# Fitting a nanobody to a DPANN transcriptional repressor

How do you grip a surface where oily and charged groups sit side by side? Our target, a transcriptional repressor from the DPANN group, offers helices and loops in which hydrophobic side chains lie among lysines and acids. A binder must cover the former without stranding the latter away from water.

Here is the target, possibly one domain of the protein: MSAARRTIQRIKIMDYLKNTKAHPTAEKIHKKIKKQIPTISLATVYRNLNVLRDAGKIVKIEYENESHYDANLKFHQHFICRKCKKISDIHNENITKYAIKNIDYEKFMPEKVKIIYYGICKKCKGGV

Our starting binder is this nanobody: QVQLQESGGGSVQAGGSLTLSCAASGYTENIQSMGWFRQAPGKENEGVAAIILLVDIPTYADSVKGRFTISRDNAKDTVYLRMNSLKPEDTAIYYCASSERLGGLLLNADYWGQGTQVTVSS

Modelled complex:
């Protein structure tokens, strides 16, 4: 695979992730990108997602053996409903600031912070 | 894309001071940290100082602690490196860098400036 083709595939994947709030799985990403690059395999999507994650361009959110991806690198929180499996964004800047402030930078060089709440959303709890 | 433009380099006698600045432009919304690397002739590139933009927490290499201060101007997307008590060993090309990750000493910078020379005479 040429360097230019790899670059195009990675750009398309990243562009989709930047423009969605759905926190898609690799399979959902593959279906979306296949419409633009019909020959792309699921394995190629995983490879590109791993490269983007290792480069710090996206965040991987794992729940019950499924991996979900988020291109929003501003530190925020997620809520995962164990009933409907929906991942929701929570934007509490005070929680984010507190987490970033309270690690010893003389000892550690953090690259990311993940804060995830698990539970049941209101829709699932009450039958609404 | 992010563009980084350094300024403020020059020559100074040992014991003197310089302030470097770096202006960021372009798509800066995902930048989490900015900082400075330096490369002296014949030596490896080393991180000097970095600042976490959301919380203004600085980090420094041991070799510059107490002499250098990193700060920023929120209104202009500009970071500064105030260098006091300069030593000949500080002679290097100084590069501004930014990262979409937290970046204590910017081990994994995503964007780089073109560099500015700092020369410290004995």
């Amino acid at each position: 695979m040429s360097a230019a083709r790899r670059t195009i595939q990675r750009i398309k994947i990243m562009d989709y992730l930047k423009n969605t709030k759905a926190h898609p799985t690799a399979e959902k990403i593959h279906k979306k990108i296949k419409k633009q690059i019909p020959t792309i395999s699921l394995a190629t999507v995983y490879r590109n997602l791993n490269v983007l994650r290792d480069a710090g361009k996206i965040v991987k959110i794992e729940y019950e053996n499924e991996s979900h991806y988020d291109a929003n690198l501003k530190f925020h929180q997620h809520f995962i409903c164990r009933k409907c499996k929906k991942i929701s964004d929570i934007h509490n800047e005070n929680i984010t600031k507190y987490a970033i402030k309270n690690i010893d930078y003389e000892k550690f060089m953090p690259e990311k912070v993940k804060i995830i709440y698990y539970g049941i959303c209101k829709k699932c709890k009450g039958g609404v | 894309q992010v563009q980084l433009q350094e300024s403020g380099g020059g020559s100074v006698q040992a014991g003197g001071s310089l302030t470097l600045s770096c202006a960021a432009s372009g798509y800066t919304e995902n930048i989490q940290s900015m900082g400075w690397f330096r490369q002296a002739p014949g030596k490896e590139n080393e991180g000097v100082a970095a600042i976490i933009l959301l919380v203004d927490i600085p980090t420094y290499a041991d070799s510059v602690k107490g002499r250098f201060t990193i700060s920023r101007d929120n209104a202009k997307d500009t970071v500064y490196l105030r260098m006091n008590s300069l030593k000949p060993e500080d002679t290097a090309i100084y590069y501004c860098a930014s990262s979409e990750r937290l970046g204590g000493l910017l081990l994994n910078a995503d964007y780089w400036g073109q560099g500015t020379q700092v020369t410290v005479s004995s």

Nothing here is measured in a lab: the structures are predicted, and every effect is judged by computation. Numbering is sequential along each chain. Each variant changes the nanobody and is compared with the parent, the best design so far.

## p.Leu107Gln

We begin in CDR3, where Leu107 has no steady target contact. With glutamine, predicted affinity is essentially unchanged. Gln107 reaches target Met109, while binder Thr59 leaves target Tyr105, perhaps an even trade. We keep the parent.

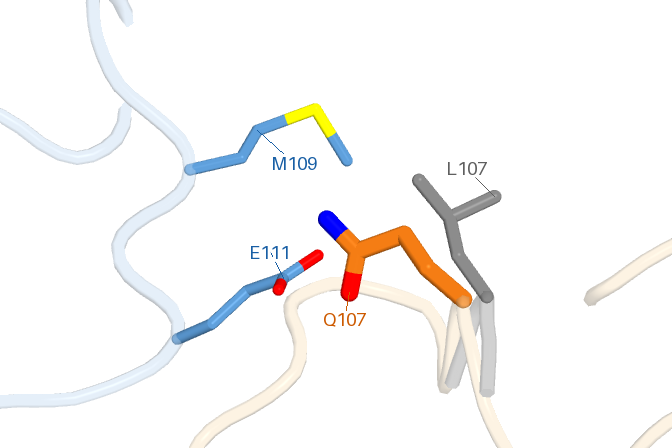
Here is p.Leu107Gln by target Met109 and Glu111, with the old side chain gray, the new one orange and target residues blue. In every panel, a dashed line is a polar contact in that particular model; only those that persist from model to model count as bonds in the text.

## p.Leu54Gln

Leu54, in CDR2, lies against target Glu93 and Lys97. The calculation has no real preference between it and glutamine. Gln54 keeps target Lys97 and trades Glu93 for Phe75, suggesting that this partly charged spot tolerates a polar side chain.

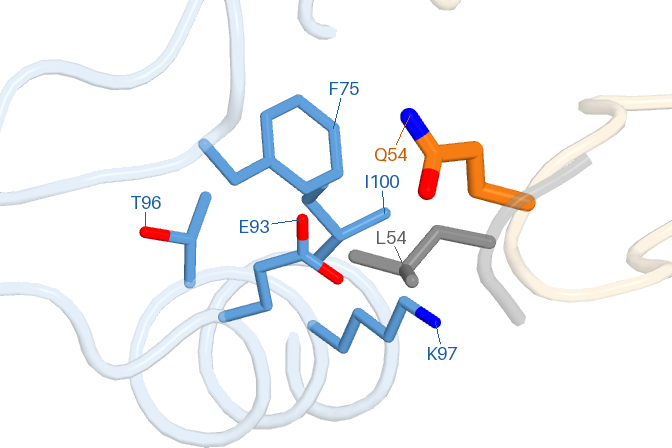
The change p.Leu54Gln is shown among target Phe75, Glu93 and Lys97.

## p.Ile52Phe/p.Leu54Lys

Now we change that leucine together with CDR2's Ile52, which rests on target Ile100 and Tyr105. The variant is a poorer predicted binder and has no reliable pose. The ring may crowd its neighbors, or the lysine may repel target Lys97; we cannot separate the two.

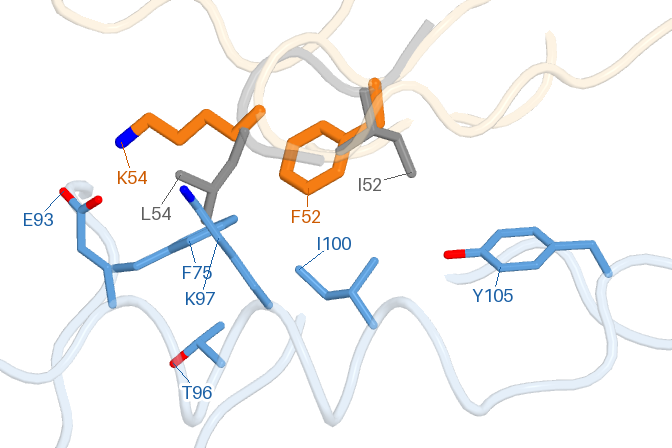
The pair p.Ile52Phe/p.Leu54Lys appears with target Lys97, Ile100 and Tyr105.

## p.Asn108Asp

Asn108 in CDR3 hydrogen-bonds to target Glu111. Aspartate leaves expected affinity about where it was. The bond disappears, as we would expect between two acids, while binder Gly103 gains a backbone bond to target Pro110. The asparagine's bond seems dispensable.

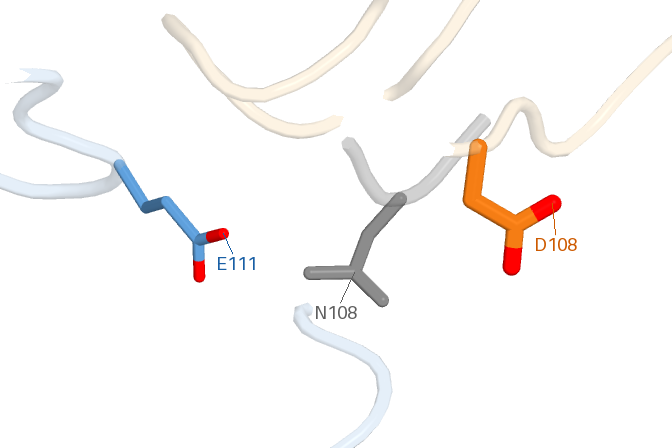
We see p.Asn108Asp beside target Glu111.

## p.Gly104Phe

CDR3's Gly104 only grazes target Met109. Phenylalanine here is neither favored nor disfavored by the calculation. Its ring settles on the methionine, but binder Thr59 and Leu102 lose target Tyr105 and Pro110, respectively, which may cancel the gain.

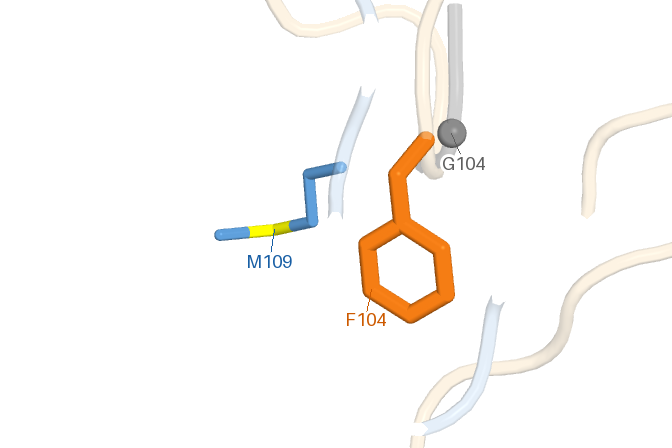
This view shows p.Gly104Phe with target Met109.

## p.Leu54Thr/p.Gly104Glu

Next we replace both Leu54, on target Glu93 and Lys97, and Gly104, beside target Met109. The combination is expected to reduce affinity, and its placement is uncertain. Each position has tolerated another substitution, so threonine's short reach or glutamate's charge could be responsible.

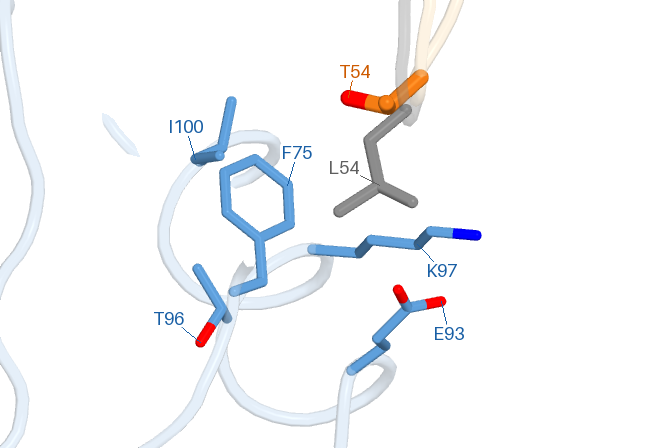
Of this pair, p.Leu54Thr is shown, near target Phe75, Glu93 and Lys97.

## p.Gln32Thr/p.Gly103Val

Gln32 in CDR1 touches target Phe75 and hydrogen-bonds to the backbone of target Leu73; Gly103 in CDR3 brushes target Pro110. This variant is a comparable predicted binder. Thr32 keeps the ring contact but loses the bond. Val103 meets target Tyr105, Met109 and Pro110, bonding to the proline's backbone. Gains and losses may balance.

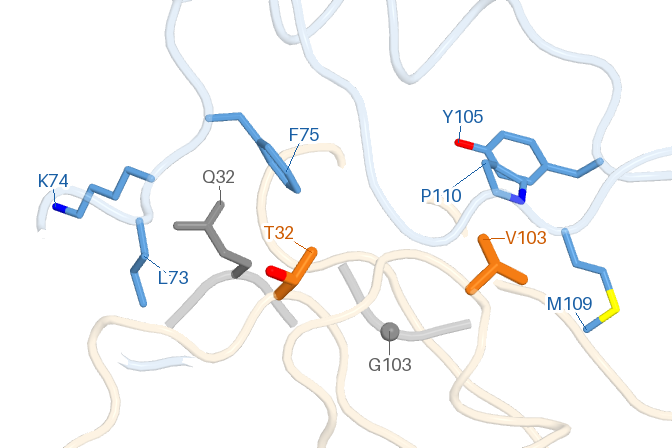
The pair p.Gln32Thr/p.Gly103Val is drawn with target Leu73, Phe75, Tyr105, Met109 and Pro110.

## p.Arg101Ser

Arg101 in CDR3 touches target Gly56 and forms a salt bridge with target Glu111. Serine makes little difference to predicted affinity, although it hardly reaches the glutamate. Perhaps water competes for these charges, leaving the bridge worth little.

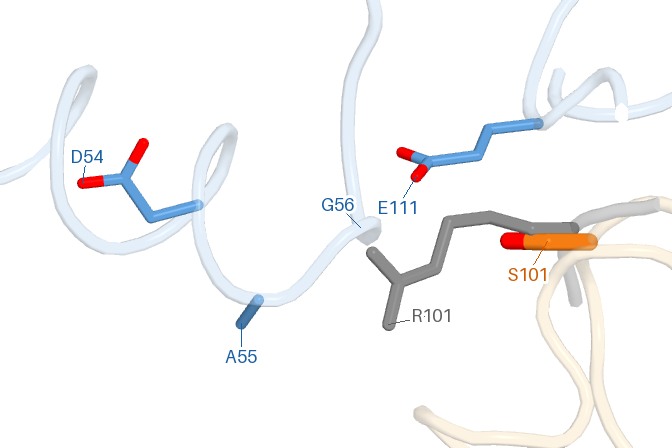
Here p.Arg101Ser appears with target Gly56 and Glu111.

## p.Glu29Gly/p.Leu102Gly

Glu29 in CDR1 skims target Lys74. Leu102 in CDR3 nestles among target Phe75, Ile100, Pro110 and Glu111, with a backbone bond to the glutamate. The calculation disfavors the double glycine and finds no convincing pose. Losing the leucine's packing is the likelier cause, though neither change is isolated. Our parent is still the starting design.

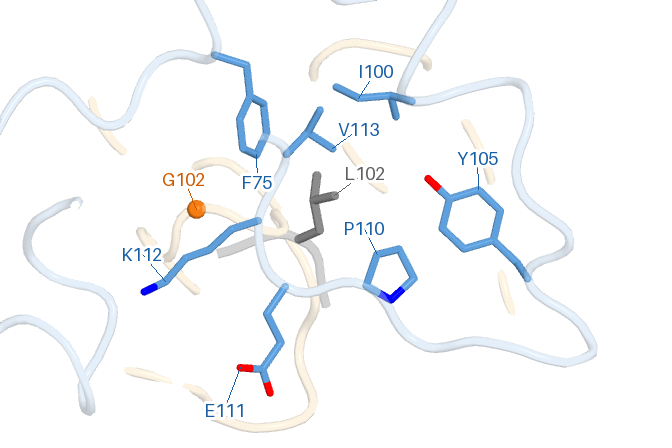
With the variant laid onto the parent's pose, p.Leu102Gly is shown among target Phe75, Ile100, Pro110 and Glu111.

## p.Glu100Ile

Binder Glu100, in CDR3, rests against target Leu73. Isoleucine is expected to enhance affinity greatly, and this variant becomes the parent.

The pose shifts, placing the new side chain on target Ala55. In CDR1, Tyr27 meets target Lys57 and Asn30 bonds to the backbone of target Ala55. Binder Leu54 gains target Phe75, while framework residues Thr59 and Lys65 near CDR2 lose their contacts. A plausible reading is that a hydrophobic group suits this patch better than an acid, especially near target Asp54, and lets CDR1 settle in.

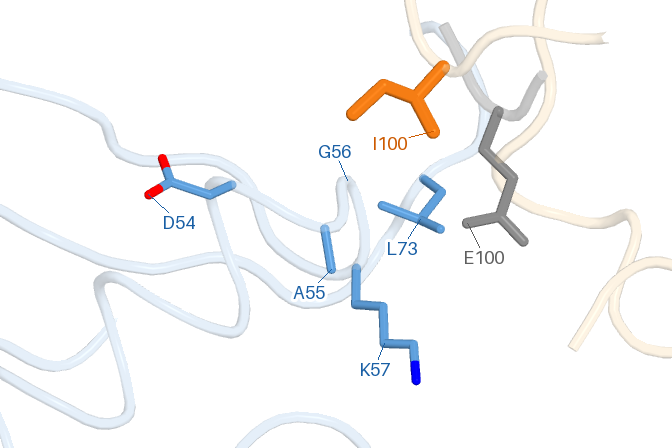
The change p.Glu100Ile is shown with target Asp54, Ala55, Lys57 and Leu73.

## p.Leu107Ala

In the new pose, CDR3's Leu107 lies on target Met109. Shortening it to alanine gives a poorer predicted binder. That contact vanishes, as do those of binder Tyr27 with target Lys57 and binder Asn30 with target Ala55. Since glutamine was tolerated earlier, reach may matter more here than oiliness.

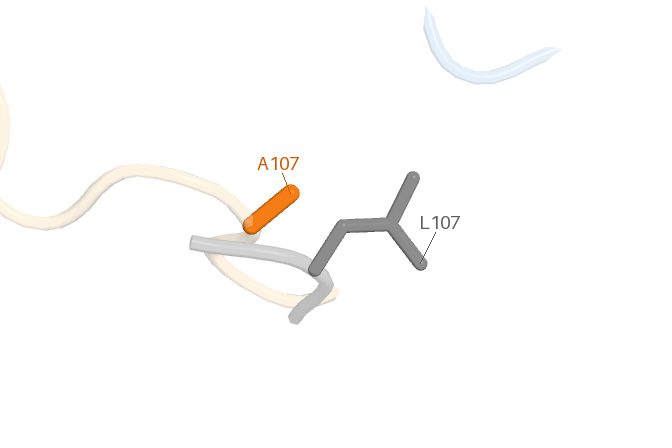
For p.Leu107Ala, the old binder is laid onto the new pose, with no target residue close enough to draw.

## p.Gln32Leu/p.Leu54Phe

Gln32 in CDR1 and Leu54 in CDR2 now both touch target Phe75, and the leucine also meets target Glu93 and Lys97. This pair is favored by the calculation, so we carry both changes forward.

Phe54 concentrates on target Phe75, Leu32 only grazes target Glu111, and binder Glu29 gains a salt bridge to target Lys18. Packing between aromatic rings is an attractive explanation, but neither change can claim the credit alone.

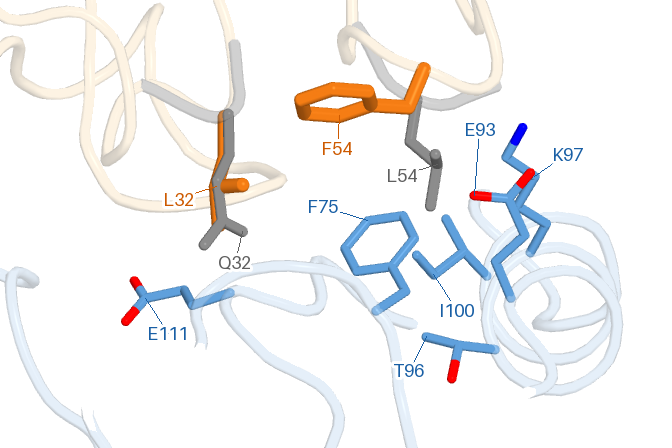
The pair p.Gln32Leu/p.Leu54Phe appears with target Phe75, Glu93, Lys97 and Glu111.

## p.Leu102Phe

Leu102 now contacts target Ile100, Glu111 and Lys112 and retains its backbone bond to Glu111. Phenylalanine is expected to reduce affinity. Yet it keeps all of this and adds target Phe75 and Val113. The contacts do not explain the loss, though the ring may fit awkwardly.

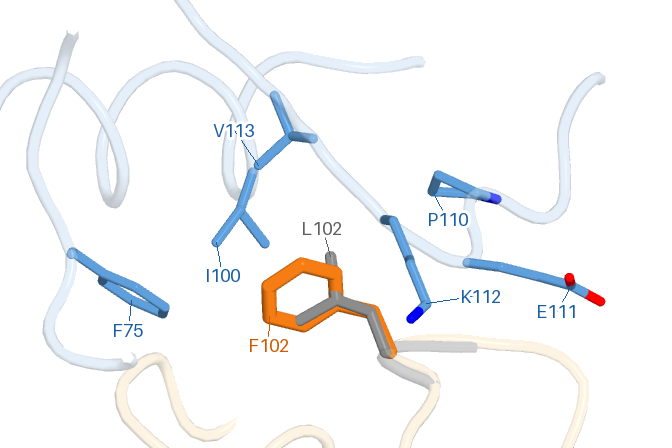
We see p.Leu102Phe among target Phe75, Ile100, Glu111, Lys112 and Val113.

## p.Gly103Leu/p.Gly104Trp

In CDR3, Gly103 bonds backbone to backbone with target Pro110, and Gly104 skims target Met109. Enlarging both yields a much poorer predicted binder. Leu103 keeps the bond and touches target Met109 and Glu111, but Trp104 finds no steady partner. Binder Glu29, Ile100 and Leu107 lose their contacts, suggesting that the combined bulk unseats the loop.

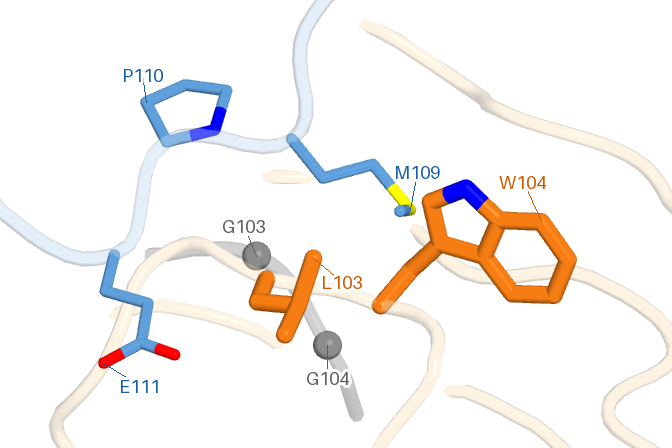
The pair p.Gly103Leu/p.Gly104Trp is drawn beside target Met109, Pro110 and Glu111.

## p.Leu102Val/p.Gly103Ser

These CDR3 neighbors supply the backbone bonds to target Glu111 and Pro110, with the leucine also against target Ile100 and Lys112. The calculation strongly disfavors the variant, and no dependable pose emerges. Valine may fall short of the leucine's partners, or serine may restrict the loop.

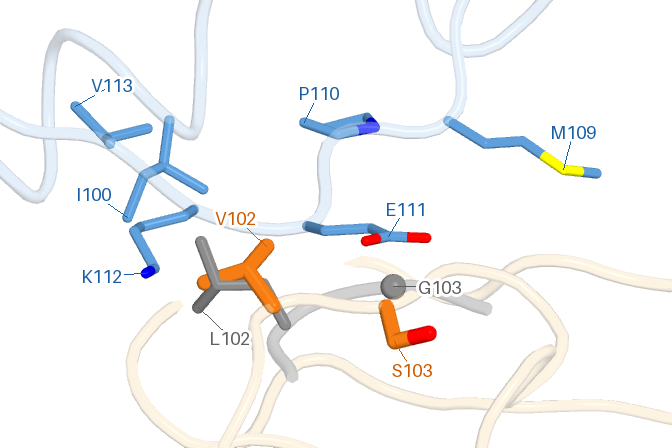
Here is p.Leu102Val/p.Gly103Ser with target Ile100, Pro110, Glu111 and Lys112.

## p.Val55Gln/p.Gly104Ala

Val55 in CDR2 sits on a target helix, against Lys97, Ile100 and Lys101, while Gly104 is at the edge of target Met109. Expected affinity drops sharply, leaving no trustworthy pose. Position 104 accepted phenylalanine in an earlier parent, so suspicion falls, without proof, on the polar glutamine.

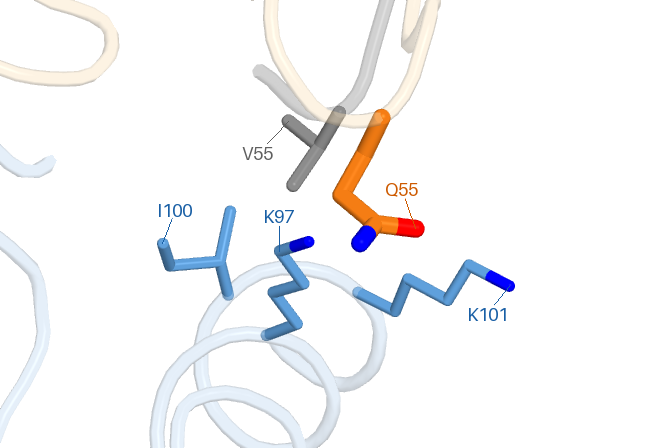
Of this pair, p.Val55Gln is shown, with target Lys97, Ile100 and Lys101.

## p.Val55Asp

Now Val55 alone changes, between those same target lysines and Ile100. Aspartate is expected to reduce affinity greatly. It touches only target Lys101, without forming a salt bridge, and binder Glu29 loses target Lys18. The valine probably covers the isoleucine and the lysines' hydrocarbon stems, a job for which a charge is poorly suited.

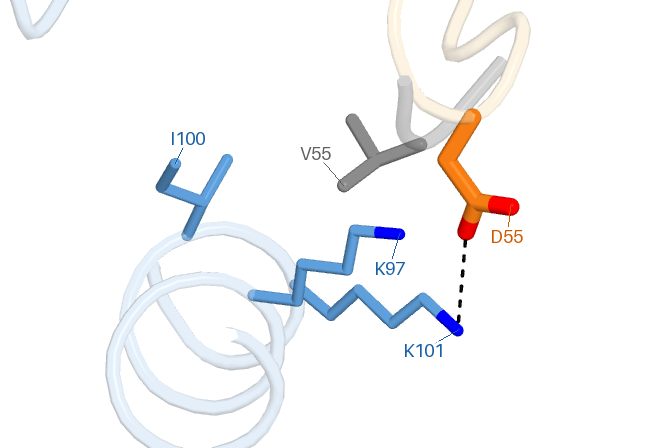
The change p.Val55Asp appears against target Lys97, Ile100 and Lys101.

## p.Gly103Met

We return to Gly103 and its backbone bond with target Pro110. With methionine, the nanobody is a poorer predicted binder. The bond survives and the side chain reaches target Tyr105 and Met109, but binder Glu29 loses its bridge to target Lys18. Valine was tolerated in a pair before the pose shifted, so the cost may depend on pose or side-chain length.

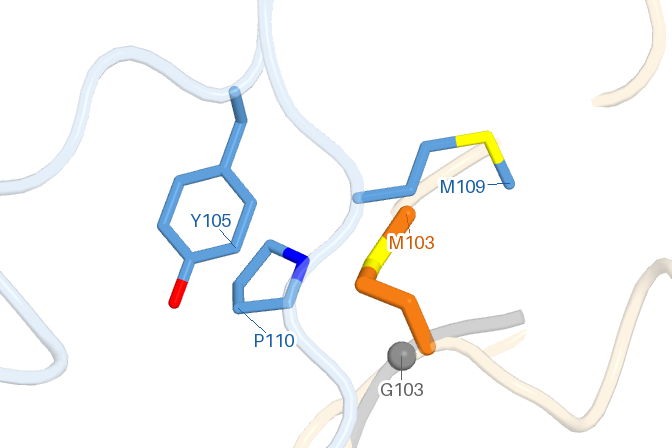
This view shows p.Gly103Met with target Tyr105, Met109 and Pro110.

## The design with p.Gln32Leu/p.Leu54Phe/p.Glu100Ile

Our best design overall is this one: QVQLQESGGGSVQAGGSLTLSCAASGYTENILSMGWFRQAPGKENEGVAAIILFVDIPTYADSVKGRFTISRDNAKDTVYLRMNSLKPEDTAIYYCASSIRLGGLLLNADYWGQGTQVTVSS

It is a far better predicted binder than the start, though its modelled interface is only moderately confident.

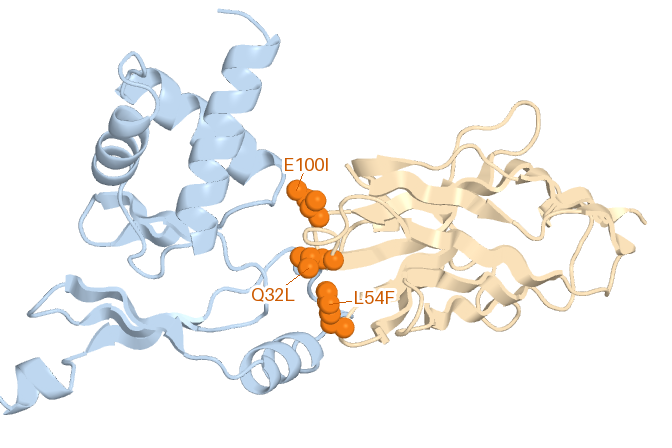
The whole final complex has the target pale blue, the binder pale orange, and side chains that differ from the start as orange spheres.

So what does this target want? The predictions favor well-fitted hydrophobic side chains. The clearest gain comes from isoleucine in place of an acid at binder position 100, against target Ala55. Binder Val55 suits the helix around target Ile100, with binder Ile52 and Ile57 on nearby Tyr105. Phenylalanine at binder position 54, against target Phe75, is favored together with Leu32.

Along the target loop from Met109 to Lys112, the predictions favor binder Leu102 and Gly103, with their backbone bonds, and enough reach at position 107 to meet the methionine. CDR1 adds contacts with target Lys18, Ala55 and Lys57, while the side-chain bonds to target Glu111 seem expendable, at least in the starting pose.

The calculations argue against charge at binder position 55, a ring at 102 and long side chains at 103, even where the larger residue touches more of the target.